# Side-chain substitutions in a minibinder against CheX

The target is the chemotaxis protein CheX from Yoonia sediminilitoris.

Target sequence: MTSECATYDLPEVMKLEDCQELHSFLIKQQGTPVALNCTAVTRISGLAAQMIHFAAGEWAGEDVDFSLRDLSPGCITSLTTLGLGGLVANEGAAG

Starting binder sequence: MRWGLEEILLRGLVAIYERLLKRVEEFRKRGIKREYGLEQVEFVILDLNENIAVVKKIQKKEDSEEVRKALEVLRKALEEWQELHKEIKEKLRR

Predicted starting complex, target first:
């Protein structure tokens, strides 16, 4: 059993530098199950949302788990408002 | 992961906000979806302002056609969502 689902903690507000860090993390972890921790996030920015959307597509293409954890109602609302509600419709499978 | 960070950001923002421009048109035509309250519209406007600032930083490094398209889409979206914001506020004040 690998408890090695690689995790990344999303900042409350995603700046360009944070996008660089998330991008590097995703490159390193490609092929490995990934979870993004949304504990600190009350809303998800368009920068974060499109990075998440891109990564979800890449991981799905490799049939490797990609998930969002600790989504608040604000985060769910953010994704839905941005037209990315599909990212949360399938949540709840990983534990 | 084949694309560089700036390509992911620019293309992703364009895709998101072209969809949101169409949503404003649909909202005005059908006008029924109450899921878009004042908080949601204010979030979109805040997000647009932040994203425009990021794309402008990218533009200072390299002023490409992709950057210019992204700014066009984001600025147009900002105008449309600001108009929607005014319409919602006017209705709430009645």

None of these binders has been made or assayed, so every structure and outcome is computed rather than measured.

## 1. Leu5 to Phe

Within the binder, changing Leu5 to Phe increases its predicted affinity for the target. Leu5, in the binder's first helix, lies against target Cys19, Gln20, His23 and Met51. The phenyl ring keeps these neighbors and also reaches target Leu16, so it probably fills this largely nonpolar patch more completely. Some packing elsewhere is lost, including that of binder Leu9 on target Met51, but this mutant becomes the current lead.

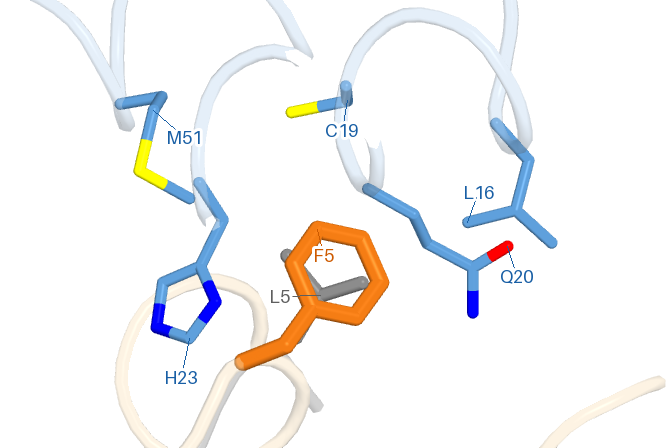
Binder Leu5 (gray) to Phe (orange), with target Leu16, Cys19, Gln20, His23 and Met51 in blue. In every panel, a dashed line is a polar contact in that particular model; only those that persist from model to model count as bonds in the text.

## 2. Val54 to Tyr

In simulations of the complex, the Val54 to Tyr mutant is predicted to bind less favorably than the current lead. Val54, in the binder's second helix, rests on target Leu16 and Leu47, and tyrosine meets the same leucines. Binder Tyr36 gains a hydrogen bond to the backbone of target Thr81, but the bulky ring itself finds no new partner and may fit less well. Valine stays.

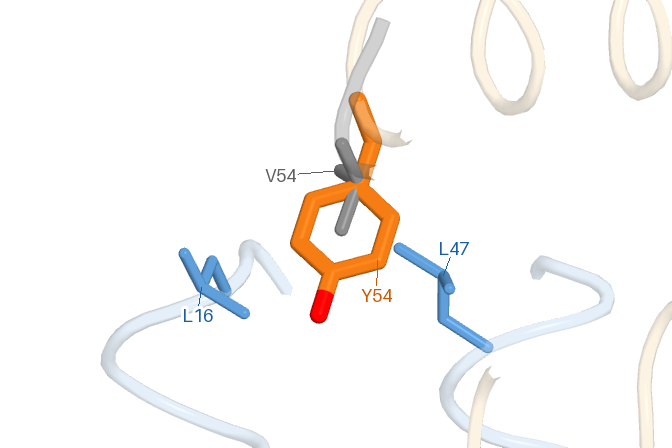
Binder Val54 to Tyr, beside target Leu16 and Leu47.

## 3. Gln40 to Tyr

Here is the call for Gln40 to Tyr: predicted binding is down. From the binder's second helix, glutamine only grazes target Thr77 and Thr81, whereas tyrosine settles against Thr81. The contacts do not explain the decline, a reminder that closer contact need not mean a better design. Gln40 is kept.

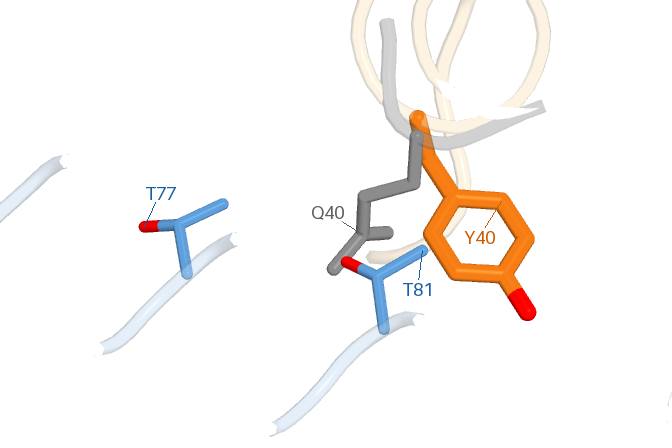
Binder Gln40 to Tyr, near target Thr77 and Thr81.

## 4. Val54 to Trp

Changing Val54 to Trp decreases the binder's predicted affinity. Like tyrosine, tryptophan touches only the partners valine already has, target Leu16 and Leu47. Elsewhere, binder Leu9 regains target Met51, while binder Ile16 loses target Leu82. Both aromatic substitutions fare worse, which suggests that this spot suits a compact side chain. The current lead is unchanged.

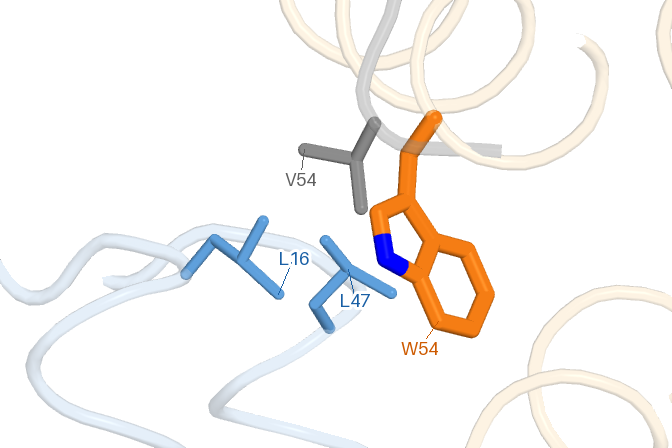
Binder Val54 to Trp, beside target Leu16 and Leu47.

## 5. Trp3 to Gln

In the modelled complex, the Trp3 to Gln mutant binds more favorably than the current lead. Trp3, in the binder's opening loop, leans on target Phe54 and makes a backbone hydrogen bond to target His23. Glutamine keeps the Phe54 contact but loses that bond, while binder Met1 gains a backbone hydrogen bond to target Glu58. A smaller, polar residue may let the loop settle more comfortably. Gln3 joins Phe5 in the current lead.

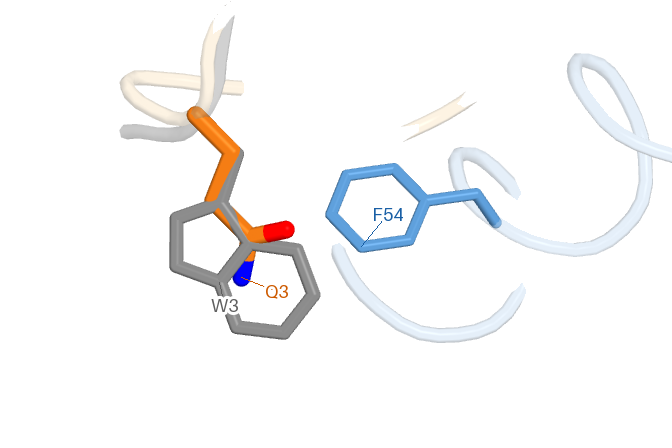
Binder Trp3 to Gln, next to target Phe54.

## 6. Arg2 to His and Leu46 to Phe

For Arg2 to His together with Leu46 to Phe, the prediction is that binding is up. Binder loop position 2 has no lasting contact with the target before or after. In the binder's second helix, Leu46 lies against target Arg43, which phenylalanine only brushes.

Binder Tyr36 gains a hydrogen bond to the backbone of target Thr81, while the opening loop gives up packing on target Leu26 and Phe54 and a hydrogen bond to target Gln30. These shifts offer no clear explanation, and neither substitution can be credited alone. Both are carried forward.

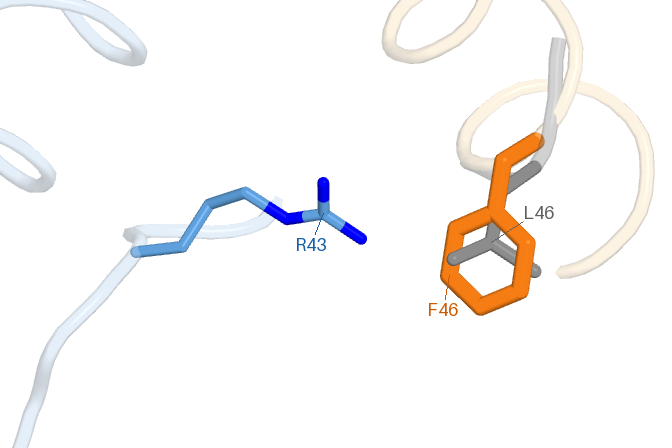
Binder Leu46 to Phe, near target Arg43.

## 7. Asp47 to Asn

Within the binder, the Asp47 to Asn substitution sharply decreases predicted affinity. Asp47, in the second helix, sits against target Ser45 and hydrogen bonds to the backbone of target Gly46. Asparagine keeps the bond but shifts its packing to Gly46. Farther away, binder Phe5 and Ile8 lose target Met51, and binder Leu9 loses target Leu47.

Gly46 begins a target helix, where exposed backbone NH groups generally favor a negative charge. A neutral amide is plausibly a poor replacement for the carboxylate, and Asp47 stays.

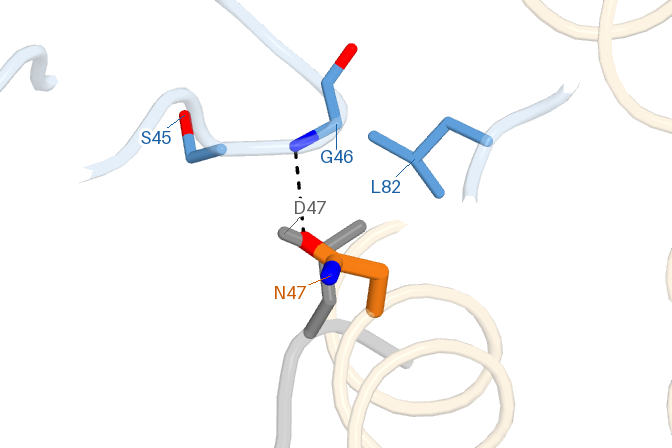
Binder Asp47 to Asn, with target Ser45, Gly46 and Leu82.

## 8. Ile8 to Val

In simulations, the Ile8 to Val mutant is predicted to bind less favorably than the current lead. Ile8, in the binder's first helix, contacts target Met51 and Phe54. Valine keeps both and adds target His23, and other contacts appear elsewhere, although binder Asp47 loses target Ser45. Being a carbon smaller, valine may fill the nonpolar space less snugly despite having more neighbors. Isoleucine is retained.

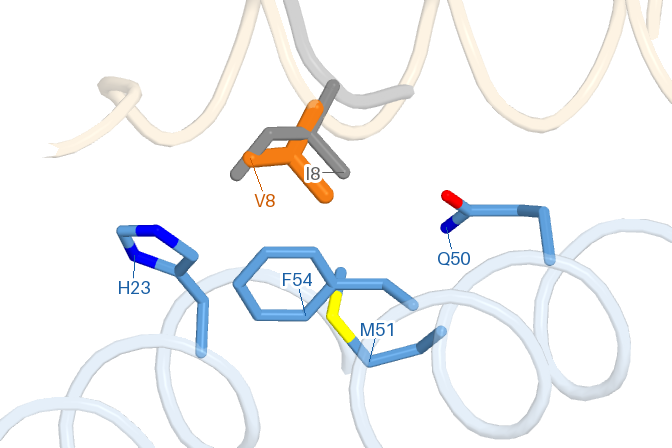
Binder Ile8 to Val, among target His23, Gln50, Met51 and Phe54.

## 9. Leu13 to Ile

Here is the call for Leu13 to Ile: computed binding is down by a wide margin. Leu13, also in the binder's first helix, presses on target Gln50, while isoleucine only skims target Leu47 and Gln50. Binder Asp47 loses target Ser45, and new contacts from binder Met1 do not compensate. The two side chains are isomers, so shape is the likely cause, with isoleucine branching closer to the backbone. Leu13 stays.

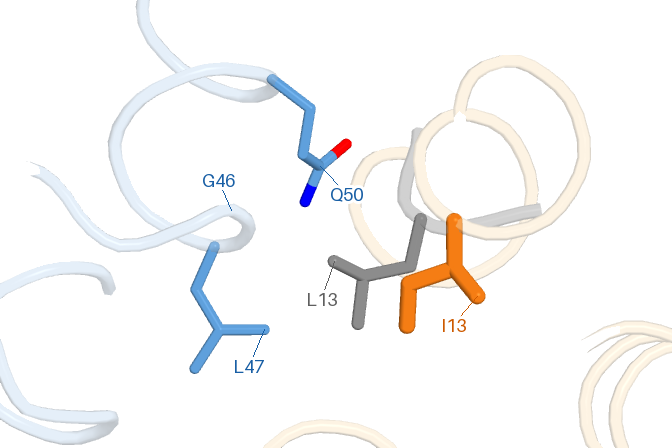
Binder Leu13 to Ile, with target Gly46, Leu47 and Gln50.

## 10. Tyr17 to Trp

Changing Tyr17 to Trp greatly decreases the binder's expected affinity. Tyr17, in the first helix, hardly reaches target Leu82, and tryptophan makes firm contact with it. However, binder Phe5 and Ile8 come away from target Met51, and binder Leu9 from target Leu47. The larger ring seems to gain its local contact by displacing the start of the helix. The current lead stands.

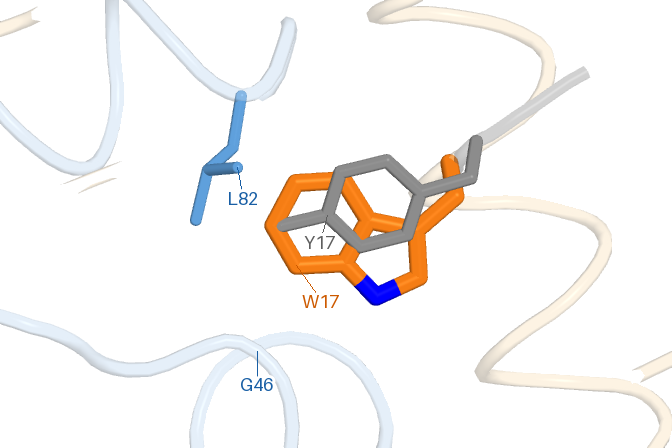
Binder Tyr17 to Trp, near target Gly46 and Leu82.

## 11. Leu13 to Ile and Lys56 to Glu

In the modelled complex, the mutant combining Leu13 to Ile and Lys56 to Glu binds far less favorably than the current lead. Isoleucine again makes only glancing contact with target Gln50, and binder Asp47 again loses target Ser45. Position 56, in the binder's second helix, has no stable target partner with either charge. Since Ile13 alone causes a large decline, it probably accounts for this one too. Neither substitution is kept.

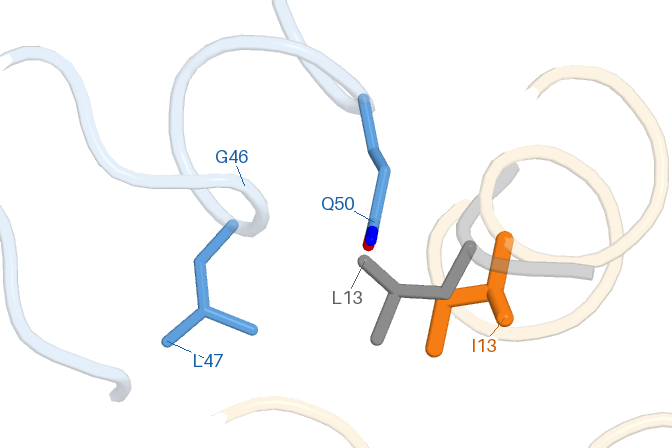
Binder Leu13 to Ile in the double mutant, with target Gly46, Leu47 and Gln50.

## 12. Phe5 to Leu

For Phe5 to Leu, predicted binding is steeply down. Restoring the starting residue preserves contact with target Cys19, Gln20, His23 and Met51 but gives up target Leu16. Binder Ile8 also loses target Met51, and binder Leu9 trades target Gln50 for Met51. The reversal supports the inference that the ring's extra reach matters, even with later substitutions in place. Phe5 remains.

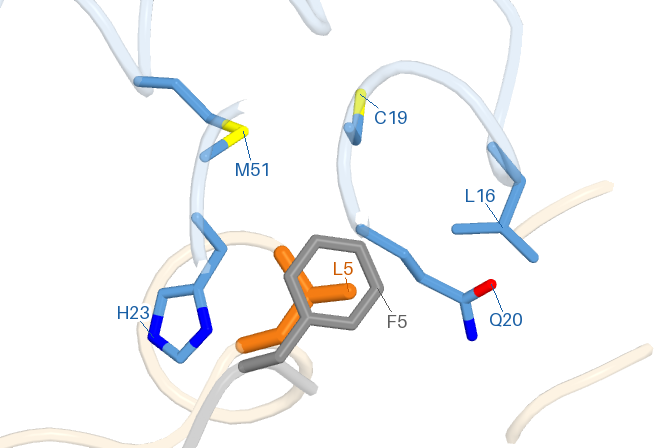
Binder Phe5 to Leu, among target Leu16, Cys19, Gln20, His23 and Met51.

## 13. Asn49 to Lys

Within the binder, changing Asn49 to Lys does not appreciably alter predicted affinity. Neither residue at this second-helix position engages the target consistently, and no contacts change elsewhere. The added charge presumably lies too far from the interface to matter. The current lead keeps Asn49.

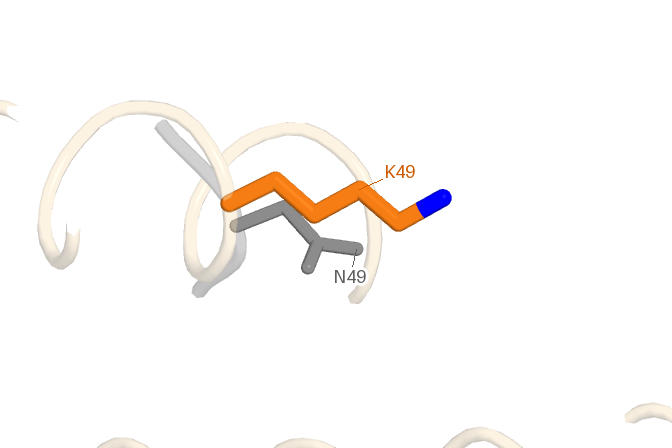
Binder Asn49 to Lys, with no target residue close enough to show.

## 14. Ile88 to Val

In simulations, the Ile88 to Val mutant is predicted to bind about as favorably as the current lead. Position 88 is in the binder's third helix, and neither side chain holds a contact with the target. Binder Arg19 picks up target Gly83 with no evident benefit. A small trim here appears tolerated, but it is not adopted.

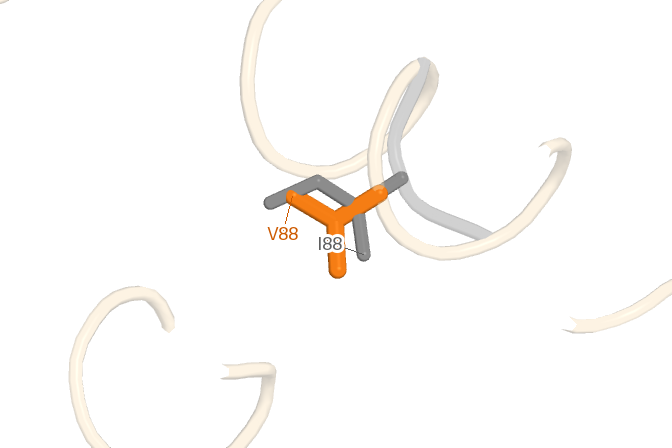
Binder Ile88 to Val, with no target residue near enough to draw.

## 15. Val44 to Ala

Here is the call for Val44 to Ala: predicted binding is far down. Val44, in the binder's second helix, only lightly touches target Thr81, and alanine has no persistent target contact. As with Asn47 and Trp17, the binder's first helix loses packing on target Met51 and Leu47. Valine may therefore brace the binder's helices in position, which would explain why so marginal a contact residue matters. Val44 stays.

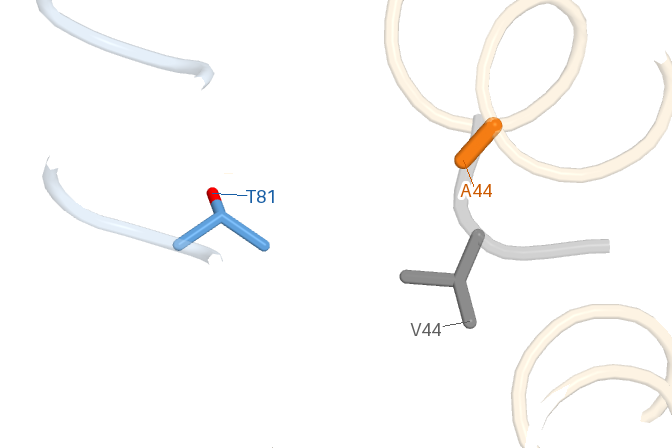
Binder Val44 to Ala, near target Thr81.

## 16. Val41 to Ala and Asp47 to Asn

Together, Val41 to Ala and Asp47 to Asn strongly decrease the binder's computed affinity. Position 41, in the second helix, makes no sustained target contact in either form. Binder Asn47 lies against target Ser45 and Gly46 and keeps the hydrogen bond to the Gly46 backbone. Binder Glu50 gains a salt bridge with target Arg43, but binder Phe5 and Ile8 again lose target Met51.

Asparagine thus fares badly with or without the Ser45 contact, consistent with a need for the charge, although the effect of Ala41 is not isolated. Neither substitution is kept.

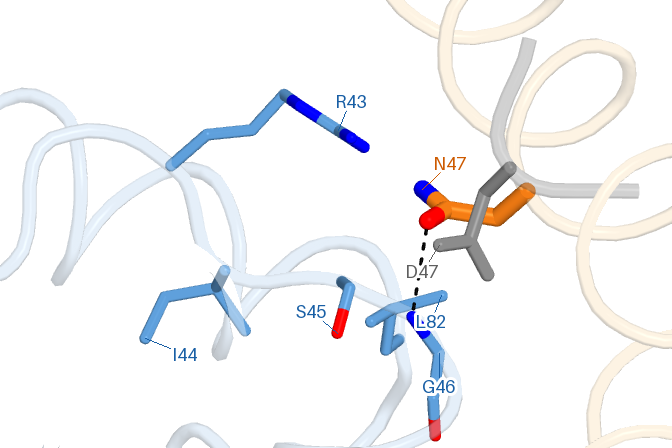
Binder Asp47 to Asn in the double mutant, with target Arg43, Ile44, Ser45, Gly46 and Leu82.

## What CheX wants from a binder

The best design overall is mutant 6, which carries Arg2 to His, Trp3 to Gln, Leu5 to Phe and Leu46 to Phe. It is predicted to bind far better than the starting design, and its interface is modelled with confidence.

Final binder sequence: MHQGFEEILLRGLVAIYERLLKRVEEFRKRGIKREYGLEQVEFVIFDLNENIAVVKKIQKKEDSEEVRKALEVLRKALEEWQELHKEIKEKLRR

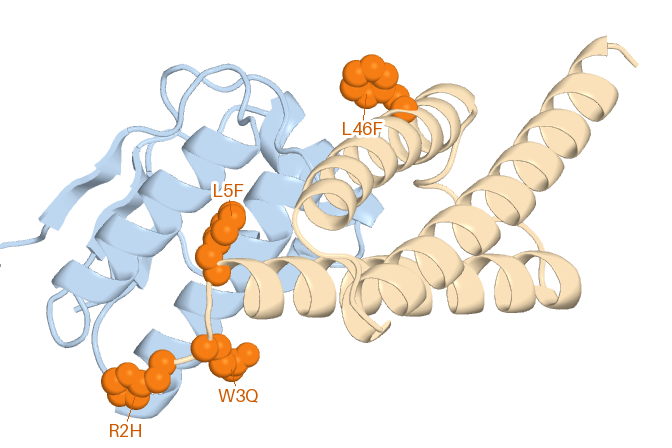
The whole final complex, with the target in pale blue, the binder in pale orange and the substituted side chains as orange spheres.

The predictions favor a nonpolar face on the binder's first helix, where Phe5, Ile8, Leu9, Leu13, Ile16 and Leu20 cover a target surface that includes Leu16, Leu47, Gln50, Met51, Phe54 and Leu82. Shape matters along this face: phenylalanine is preferred to leucine at position 5, isoleucine to valine at 8, and leucine to isoleucine at 13. In the preceding loop, glutamine is preferred to tryptophan at 3.

Binder Tyr36, Gln40 and Phe43 gather around target Thr81. The models also favor a negatively charged aspartate at binder position 47, facing the backbone of target Gly46, and a compact valine at 54, against target Leu16 and Leu47.

They disfavor neutralizing binder Asp47, shrinking Val44, or placing bulkier aromatic side chains at binder positions 17, 40 and 54. Substitutions that pull binder Phe5 and Ile8 off target Met51 consistently come with large predicted losses, whatever contacts they add elsewhere.